Designing a minibinder against a gammaproteobacterial N-acetyltransferase

The binder covers a stretch of the target's beta sheet, including an exposed strand edge, together with neighbouring loops and part of a helix. The surface is rich in charged side chains, with a few nonpolar ones among them.

Target sequence: MIELRDTVADELATFCEMDRDADTREHITLYSLKEHQREFERADIVYLSIYAASKLAGYFILALDPDSRSVEFRRIVVSAKGSGIGQAAIAAMETYCIERLQRQRIWLDVFESNSRGRHIYQKLGYRQCDNAESDGRNLLLMQKHLGAGVP

Starting binder, 90 residues: MVRELSRGRTFLMEITVSGMSKREQARRAQREVERYLRSQGIRNFRVVRKYGSLHTDPDENIRWFVLVYRLPDGEEVRFWVKARDVDRRR

Structure prediction before any mutation:
């Protein structure tokens, strides 16, 4: 089914290829392989590989916040769009954050204009908590409190 | 006080405020980060991302702010500002 694995350095080149797919590239900042390698080596950055049916299907980038309780959900890339892999992977990643990272809160930003992304995260239990701005464009901050199923 | 959390990329700054609103704390956080950058001899920096308060701390007197700056060499640096309000709930 869906399995998350700690990313290994050899996978980063494949992540670069996934990033450049037409459906993906317009939604993310494109990293070179060198940029992925640099991020991968940071102590506060966690890469997770998404496997579906034992095949690499995408990845996450997470960042560990200095409050020791929160994780920034910085990036998800899934090669097969519309397959339900992304939503299943997010559920698995939330479990990973609790069980492996000992973090009780996930947050993310999403462009205010990205109605689809906002809807998907709301459906997954994320709630708007604040605003941000990036180069003059409005971002919404959304968060989810993790735990024994209490929101 | 400023601590480096990740080599040259992410910093933690702690500030104390008294009776400030969220908006006032955010402006203070930005002023303190920019004062720090100037004290390090860095000019011509630009804030490229500002996050609102990250209301994650169990201590209701603490707010977290995040500011991202572009430096003259093209690198981006991220500041986490932990603001403690000593008069907020008293």
């Amino acid at each position: 089914m869906i399995e998350l694995r700690d990313t290994v350095a050899d996978e980063l080149a494949t992540f670069c290829e996934m990033d450049r797919d037409a459906d993906t590239r317009e939604h993310i900042t494109l990293y070179s392989l060198k940029e992925h390698q640099r991020e991968f080596e940071r102590a506060d950055i966690v890469y997770l590989s998404i496997y579906a049916a034992s095949k690499l299907a995408g990845y996450f980038i997470l960042a560990l916040d200095p409050d020791s309780r929160s994780v920034e959900f910085r990036r998800i890339v899934v090669s097969a769009k519309g397959s339900g892999i992304g939503q299943a992977a997010i559920a698995a990643m939330e479990t990973y954050c609790i069980e492996r990272l000992q973090r009780q809160r996930i947050w993310l930003d999403v462009f205010e204009s990205n109605s689809r992304g906002r809807h998907i995260y709301q459906k997954l239990g994320y709630r708007q908590c604040d605003n941000a701005e990036s180069d003059g464009r409005n971002l919404l901050l959304m968060q989810k409190h993790l735990g024994a199923g209490v929101p | 006080m400023v601590r480096e959390l990740s080599r040259g990329r992410t910093f933690l700054m702690e500030i104390t405020v008294s009776g400030m609103s969220k908006r006032e704390q955010a402006r203070r956080a930005q002023r303190e980060v920019e004062r720090y950058l100037r004290s390090q001899g860095i000019r011509n920096f630009r804030v490229v991302r500002k996050y609102g308060s990250l209301h994650t701390d169990p201590d209701e007197n603490i707010r977290w702010f995040v500011l991202v700056y572009r430096l003259p060499d093209g690198e981006e640096v991220r500041f986490w500002v932990k603001a403690r309000d000593v008069d907020r709930r008293r």

All structures and binding effects described here are computed, and none has been measured. Each variant is made from the working design, meaning the best so far, and compared with it. Changes are always in the binder.

1. Tyrosine goes in place of Trp80, a strand residue that rests on the target's Asp65 and Pro66. The change is predicted to be beneficial and enters the working design. Tyrosine still lies against Pro66 and adds a hydrogen bond to Asp65, while binder Leu54 gains a backbone hydrogen bond to target Arg105. A ring tipped with a hydroxyl probably suits a spot where proline and carboxylate sit side by side.

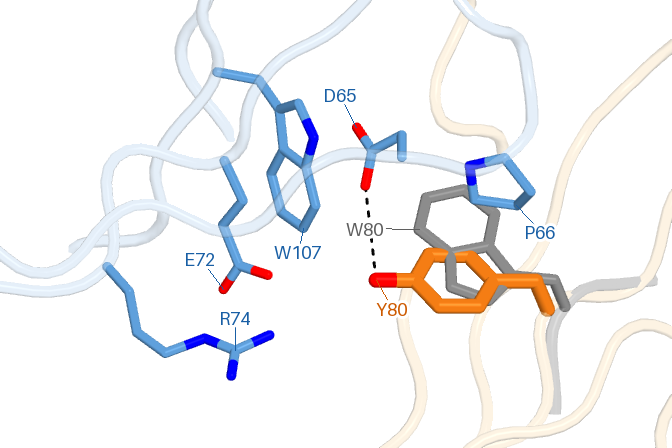
Tyrosine in place of Trp80 near target Asp65 and Pro66, with the old side chain gray, the new one orange and target residues blue. Throughout, dashed lines are the polar contacts of just the one model drawn; the text goes by what most predictions agree on, which may be fewer bonds.

2. This variant has serine in place of Leu5, which sits in the first strand and touches target Pro66. Predicted affinity falls sharply, so leucine stays. The binder shifts, with Ser5 hydrogen bonding to target Glu72 and the backbone of Arg74, and binder Ser6 losing its bond to target Arg42. The new polar contacts apparently cannot replace a nonpolar side chain seated on the proline.

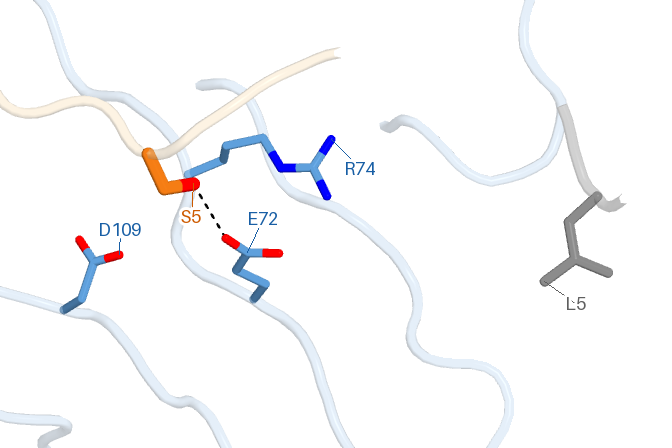
Serine in place of Leu5, with the old binder laid onto the new pose and target Glu72, Arg74 and Asp109 drawn.

3. Three changes come together: phenylalanine in place of Tyr51, glutamine in place of Trp64 and isoleucine in place of Tyr80. Tyr51, in the third strand, lies against target Trp107, Ala132 and Leu141 and hydrogen bonds to Asp109, while Trp64 and Tyr80 meet the target loop around Pro66. The set is predicted to be strongly deleterious and is dropped. No reliable binding geometry emerges. Losing two rings and Tyr51's hydroxyl at once may be too much, but the blame cannot be divided.

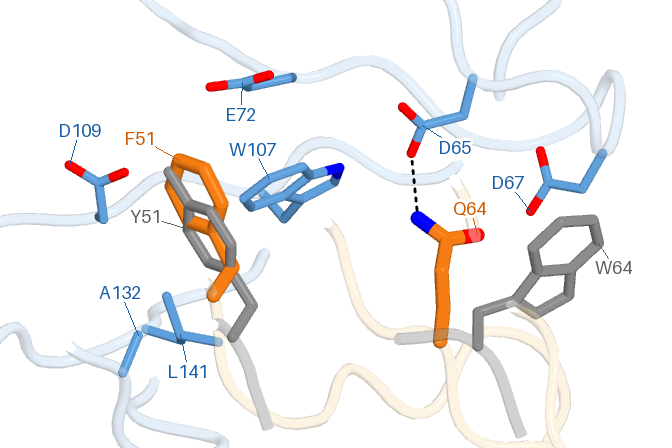
Phenylalanine in place of Tyr51 and glutamine in place of Trp64, with target Asp67, Trp107 and Asp109.

4. Next come isoleucine in place of Leu12, glycine in place of Glu75 and phenylalanine in place of Tyr80. Leu12 and Glu75 only graze target Pro66 and Arg38, respectively, and Tyr80 bonds to Asp65. Predicted affinity decreases greatly, and none is kept. Ile12 and Phe80 both contact Pro66, but the Asp65 hydrogen bond is gone and Gly75 makes no lasting contact. The missing hydroxyl could matter, as could glycine's tendency to loosen a strand.

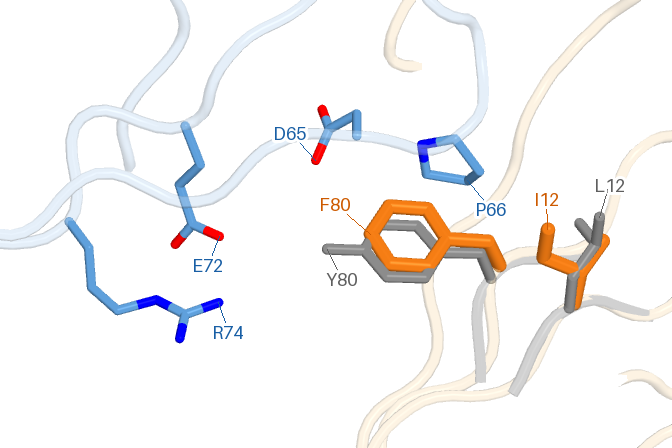
Phenylalanine in place of Tyr80 and isoleucine in place of Leu12, near target Asp65 and Pro66.

5. Leucine is tried in place of Lys50, a third-strand residue that holds target Glu133 by both a backbone hydrogen bond and a salt bridge. Predicted affinity falls, and lysine remains. Leu50 only brushes the target, and the backbone bonds from binder Val48 to target Asp135 and binder Gly52 to target Asn131 also disappear. The lysine's charge may help keep the two strands paired.

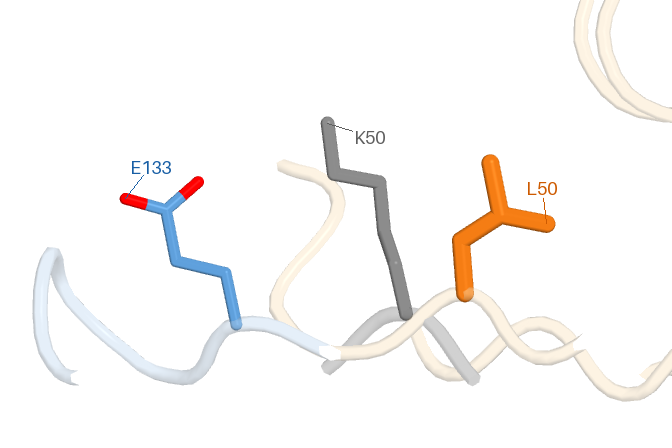
Leucine in place of Lys50, beside target Glu133.

6. Here glycine stands in place of Pro58, a loop residue that leans on target Arg69. The change is predicted to be neutral and is not adopted. Gly58 has no stable contact, while binder Thr56 now touches target Asp67. The proline's contact seems either minor or easily compensated.

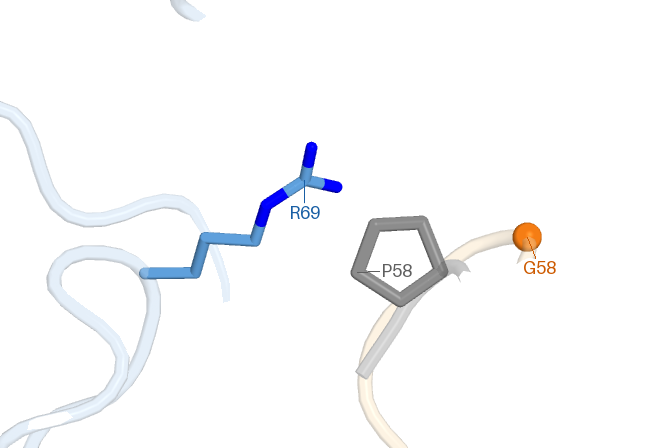
Glycine in place of Pro58, near target Arg69.

7. This variant combines lysine in place of Arg49, asparagine in place of Ser53 and valine in place of Leu54. Arg49 touches target Ser134. In the following loop, Ser53 makes a backbone hydrogen bond to target Asp130, and Leu54 makes one to Arg105 while resting on Trp107. Predicted affinity increases, and all three join the working design. The new residues make the same contacts as the old, so these do not explain the gain, and no single change can claim it.

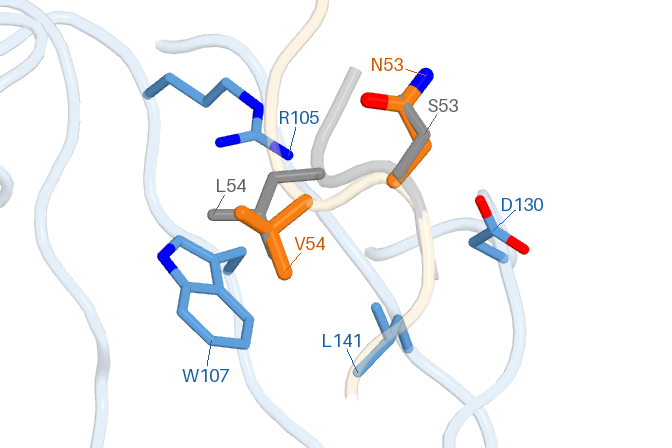
Valine in place of Leu54 and asparagine in place of Ser53, with target Arg105, Trp107 and Asp130.

8. Arginine goes in place of Val48, whose backbone pairs with target Asp135. Predicted affinity is essentially unchanged, so valine stays. Arg48 keeps the backbone bond and adds a salt bridge to Asp135. That may be worth little because binder Arg46 already pairs with this aspartate in the starting design.

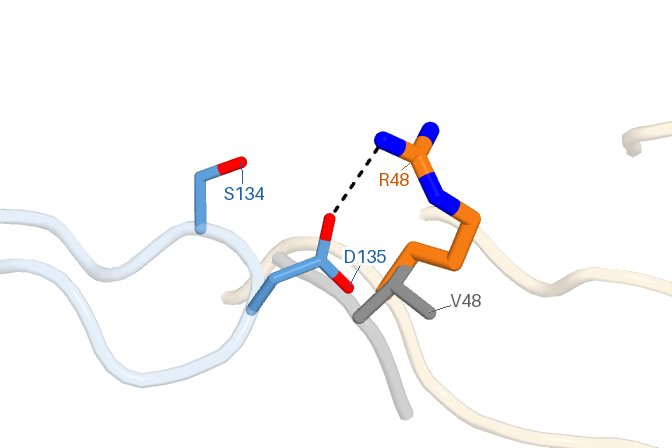
Arginine in place of Val48, next to target Ser134 and Asp135.

9. The changes are methionine in place of Leu5, tyrosine in place of Arg78 and valine in place of Tyr80. Leu5 and Tyr80 contact the target's Pro66 loop, and Arg78, in the fifth strand, forms a salt bridge with target Glu72 close to Arg74. A large decrease in affinity is predicted, and the variant is discarded. It has no dependable modelled pose, perhaps because the salt bridge and the loop contacts are disturbed together.

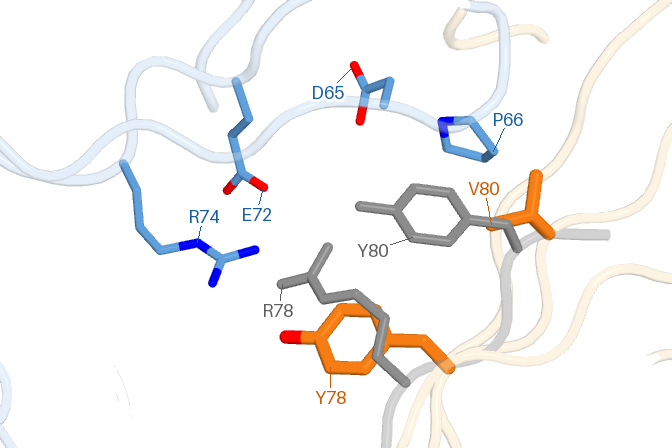
Valine in place of Tyr80 and tyrosine in place of Arg78, with target Asp65, Pro66, Glu72 and Arg74.

10. Now phenylalanine goes in place of Leu5, alanine in place of Val54 and lysine in place of Arg78. The original side chains meet target Pro66, Trp107 and Glu72, respectively. Predicted affinity falls steeply, leaving the working design as it is. Phe5 still touches Pro66 and Lys78 keeps the salt bridge, but Ala54 no longer reaches Trp107 and binder Trp64 loses Pro66. Poorer nonpolar packing is a plausible cause, though no change is isolated.

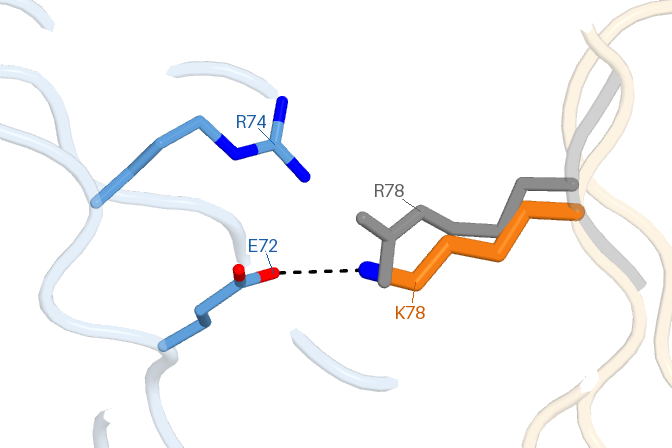
Lysine in place of Arg78, beside target Glu72 and Arg74.

11. Glutamate is tested alone in place of Tyr51, which covers target Trp107, Ala132 and Leu141 and hydrogen bonds to Asp109. It is predicted to be highly deleterious and is rejected. The model finds no convincing placement for the binder. Glutamate would remove the ring from a nonpolar patch and bring negative charge near Asp109, and both probably hurt.

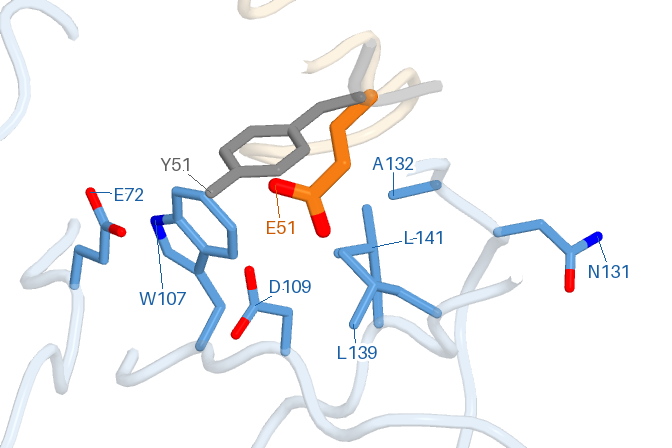
Glutamate in place of Tyr51, laid onto the earlier design's pose, with target Trp107, Asp109, Ala132 and Leu141.

12. This variant carries tyrosine in place of Leu5, aspartate in place of Tyr51 and phenylalanine in place of Tyr80. Leu5 touches target Pro66, and the two tyrosines being replaced bond to Asp109 and Asp65. Predicted affinity decreases markedly, so the set is left behind. Tyr5 gains contacts, including hydrogen bonds to the backbone of target Leu64 and Asp65. However, Asp51 sits near the like-charged Asp109 and Phe80 loses its hydrogen bond, which may outweigh anything Tyr5 offers.

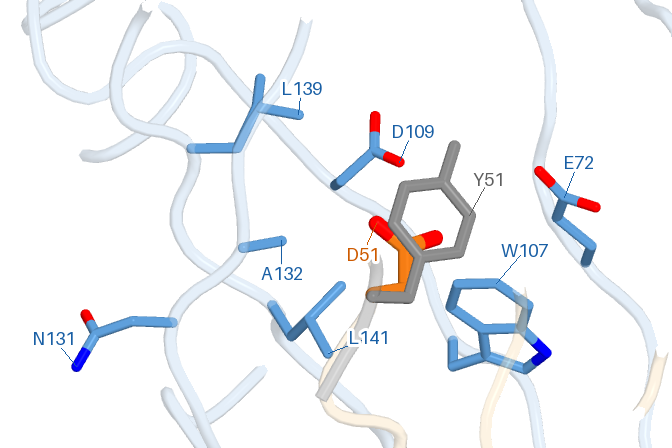
Aspartate in place of Tyr51, among target Trp107, Asp109, Ala132 and Leu141.

13. Glutamate goes in place of Lys22, tyrosine in place of Lys50 and phenylalanine in place of Tyr51. Lys22, on the binder's helix, forms a salt bridge with target Asp130, Lys50 forms one with Glu133, and Tyr51 bonds to Asp109. The combination is predicted to be strongly deleterious and is not kept. Phe51 still covers the nonpolar patch and Tyr50 retains its backbone bond, but all three side-chain interactions with the acids vanish, as do the backbone bonds of binder Gly52 and Asn53. Glu22 now faces Asp130, so a poorer charge match probably contributes.

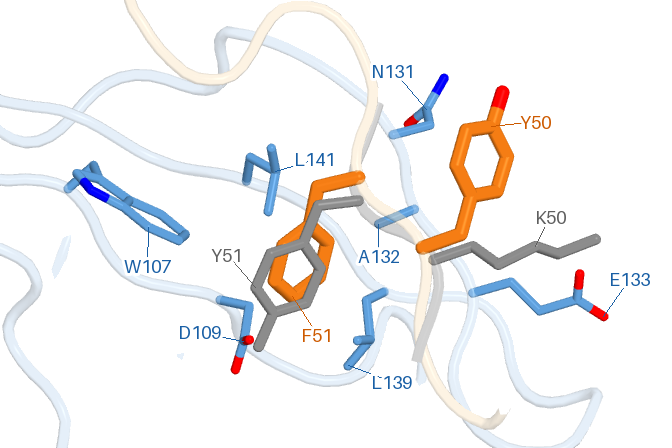
Phenylalanine in place of Tyr51 and tyrosine in place of Lys50, with target Trp107, Asp109 and Glu133.

14. The changes here are isoleucine in place of Val48, aspartate in place of Tyr51 and aspartate in place of Asn53. Val48 and Asn53 make backbone bonds to target Asp135 and Asp130, while Tyr51 reaches Trp107 and Asp109. Predicted affinity falls a long way, and none carries forward. No trustworthy pose is obtained. Two added carboxylates facing an acidic surface are a likely reason, consistent with glutamate alone at position 51.

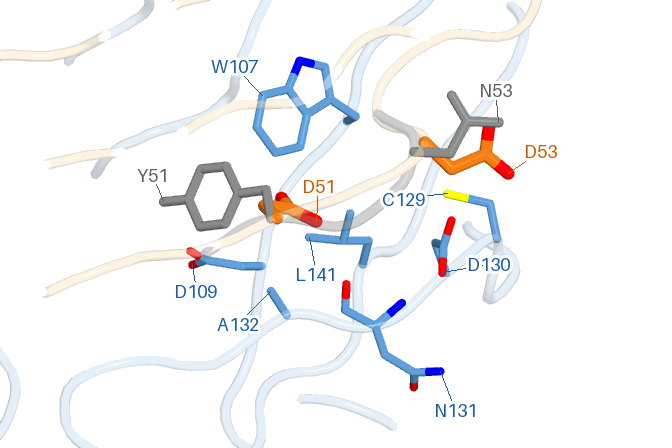
Aspartate in place of both Tyr51 and Asn53, laid onto the earlier design's pose, with target Trp107, Asp109 and Asp130.

15. Isoleucine is tried in place of Lys50, the partner of target Glu133. The predicted effect is severely deleterious, so lysine is retained. Ile50 makes only glancing contact, and binder Val48, Gly52 and Asn53 lose their backbone bonds to the target. Isoleucine normally favors strands, which suggests that this position needs lysine's charge and reach more than strand propensity.

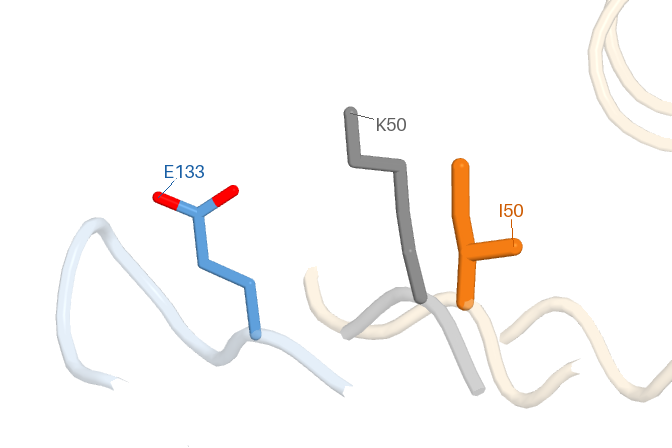
Isoleucine in place of Lys50, beside target Glu133.

16. This variant has methionine in place of Leu5, valine in place of Tyr51 and histidine in place of Arg78, residues that contact target Pro66, the patch around Asp109, and Glu72, respectively. Predicted affinity decreases substantially, and the working design stands. Met5 hardly reaches Pro66, Val51 keeps the nonpolar contacts without the Asp109 bond, and His78 trades the salt bridge for a hydrogen bond to target Arg74. Any of these could contribute.

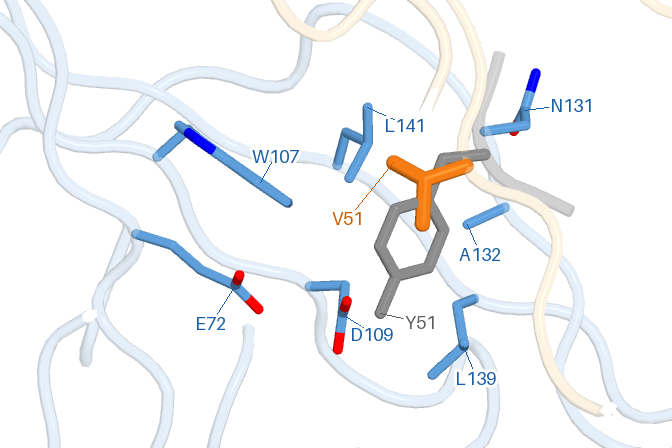
Valine in place of Tyr51, with target Trp107, Asp109, Ala132 and Leu141.

17. Proline goes in place of Thr56, a loop residue that by now only skims target Arg69. Predicted affinity rises, and the change enters the working design. Pro56 settles against target Cys129. The ring probably helps by supplying a nonpolar contact, and it may also stiffen the loop.

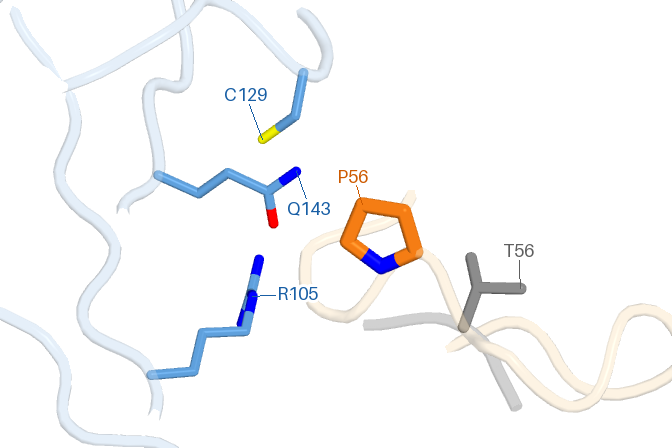
Proline in place of Thr56, near target Arg105, Cys129 and Gln143.

The best design overall is variant 17, which carries Lys49, Asn53, Val54, Pro56 and Tyr80. Its modelled interface is confident, and its predicted affinity is far higher than that of the starting binder.

Final binder: MVRELSRGRTFLMEITVSGMSKREQARRAQREVERYLRSQGIRNFRVVKKYGNVHPDPDENIRWFVLVYRLPDGEEVRFYVKARDVDRRR

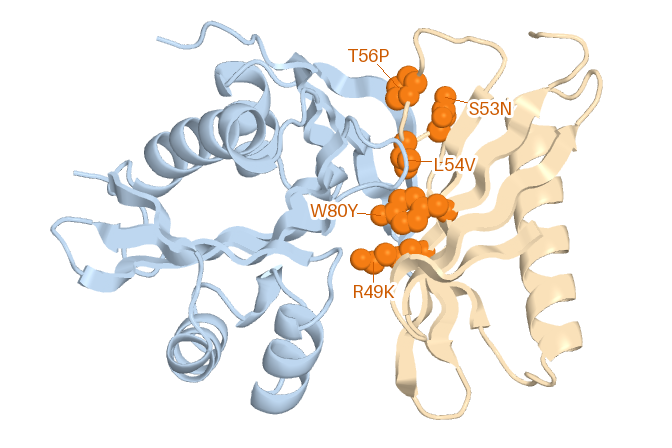
The final complex, with the target pale blue, the binder pale orange and side chains that differ from the start as orange spheres.

The predictions favor a binder whose residues 48 to 53 run along the target's edge from Asp130 to Asp135, held by backbone hydrogen bonds. There they favor lysine at binder position 50, opposite Glu133, and tyrosine at 51, covering Trp107, Ala132 and Leu141 while bonding to Asp109. The need for that hydroxyl is an inference, since phenylalanine is never tested alone. In the binder's adjoining loop, valine at 54 on Trp107 and proline at 56 on Cys129 supply compact nonpolar contacts.

At the target's Asp65 and Pro66, the predictions favor leucine at binder position 5 and tyrosine at 80. The best design also retains Trp64 there, and pairs its Lys22, Arg46 and Arg78 with target Asp130, Asp135 and Glu72, though none of these is tested individually. Glycine at 58 and arginine at 48 make little predicted difference. The things to avoid are acidic residues at 51, branched nonpolar residues at 50, and a small polar residue at 5.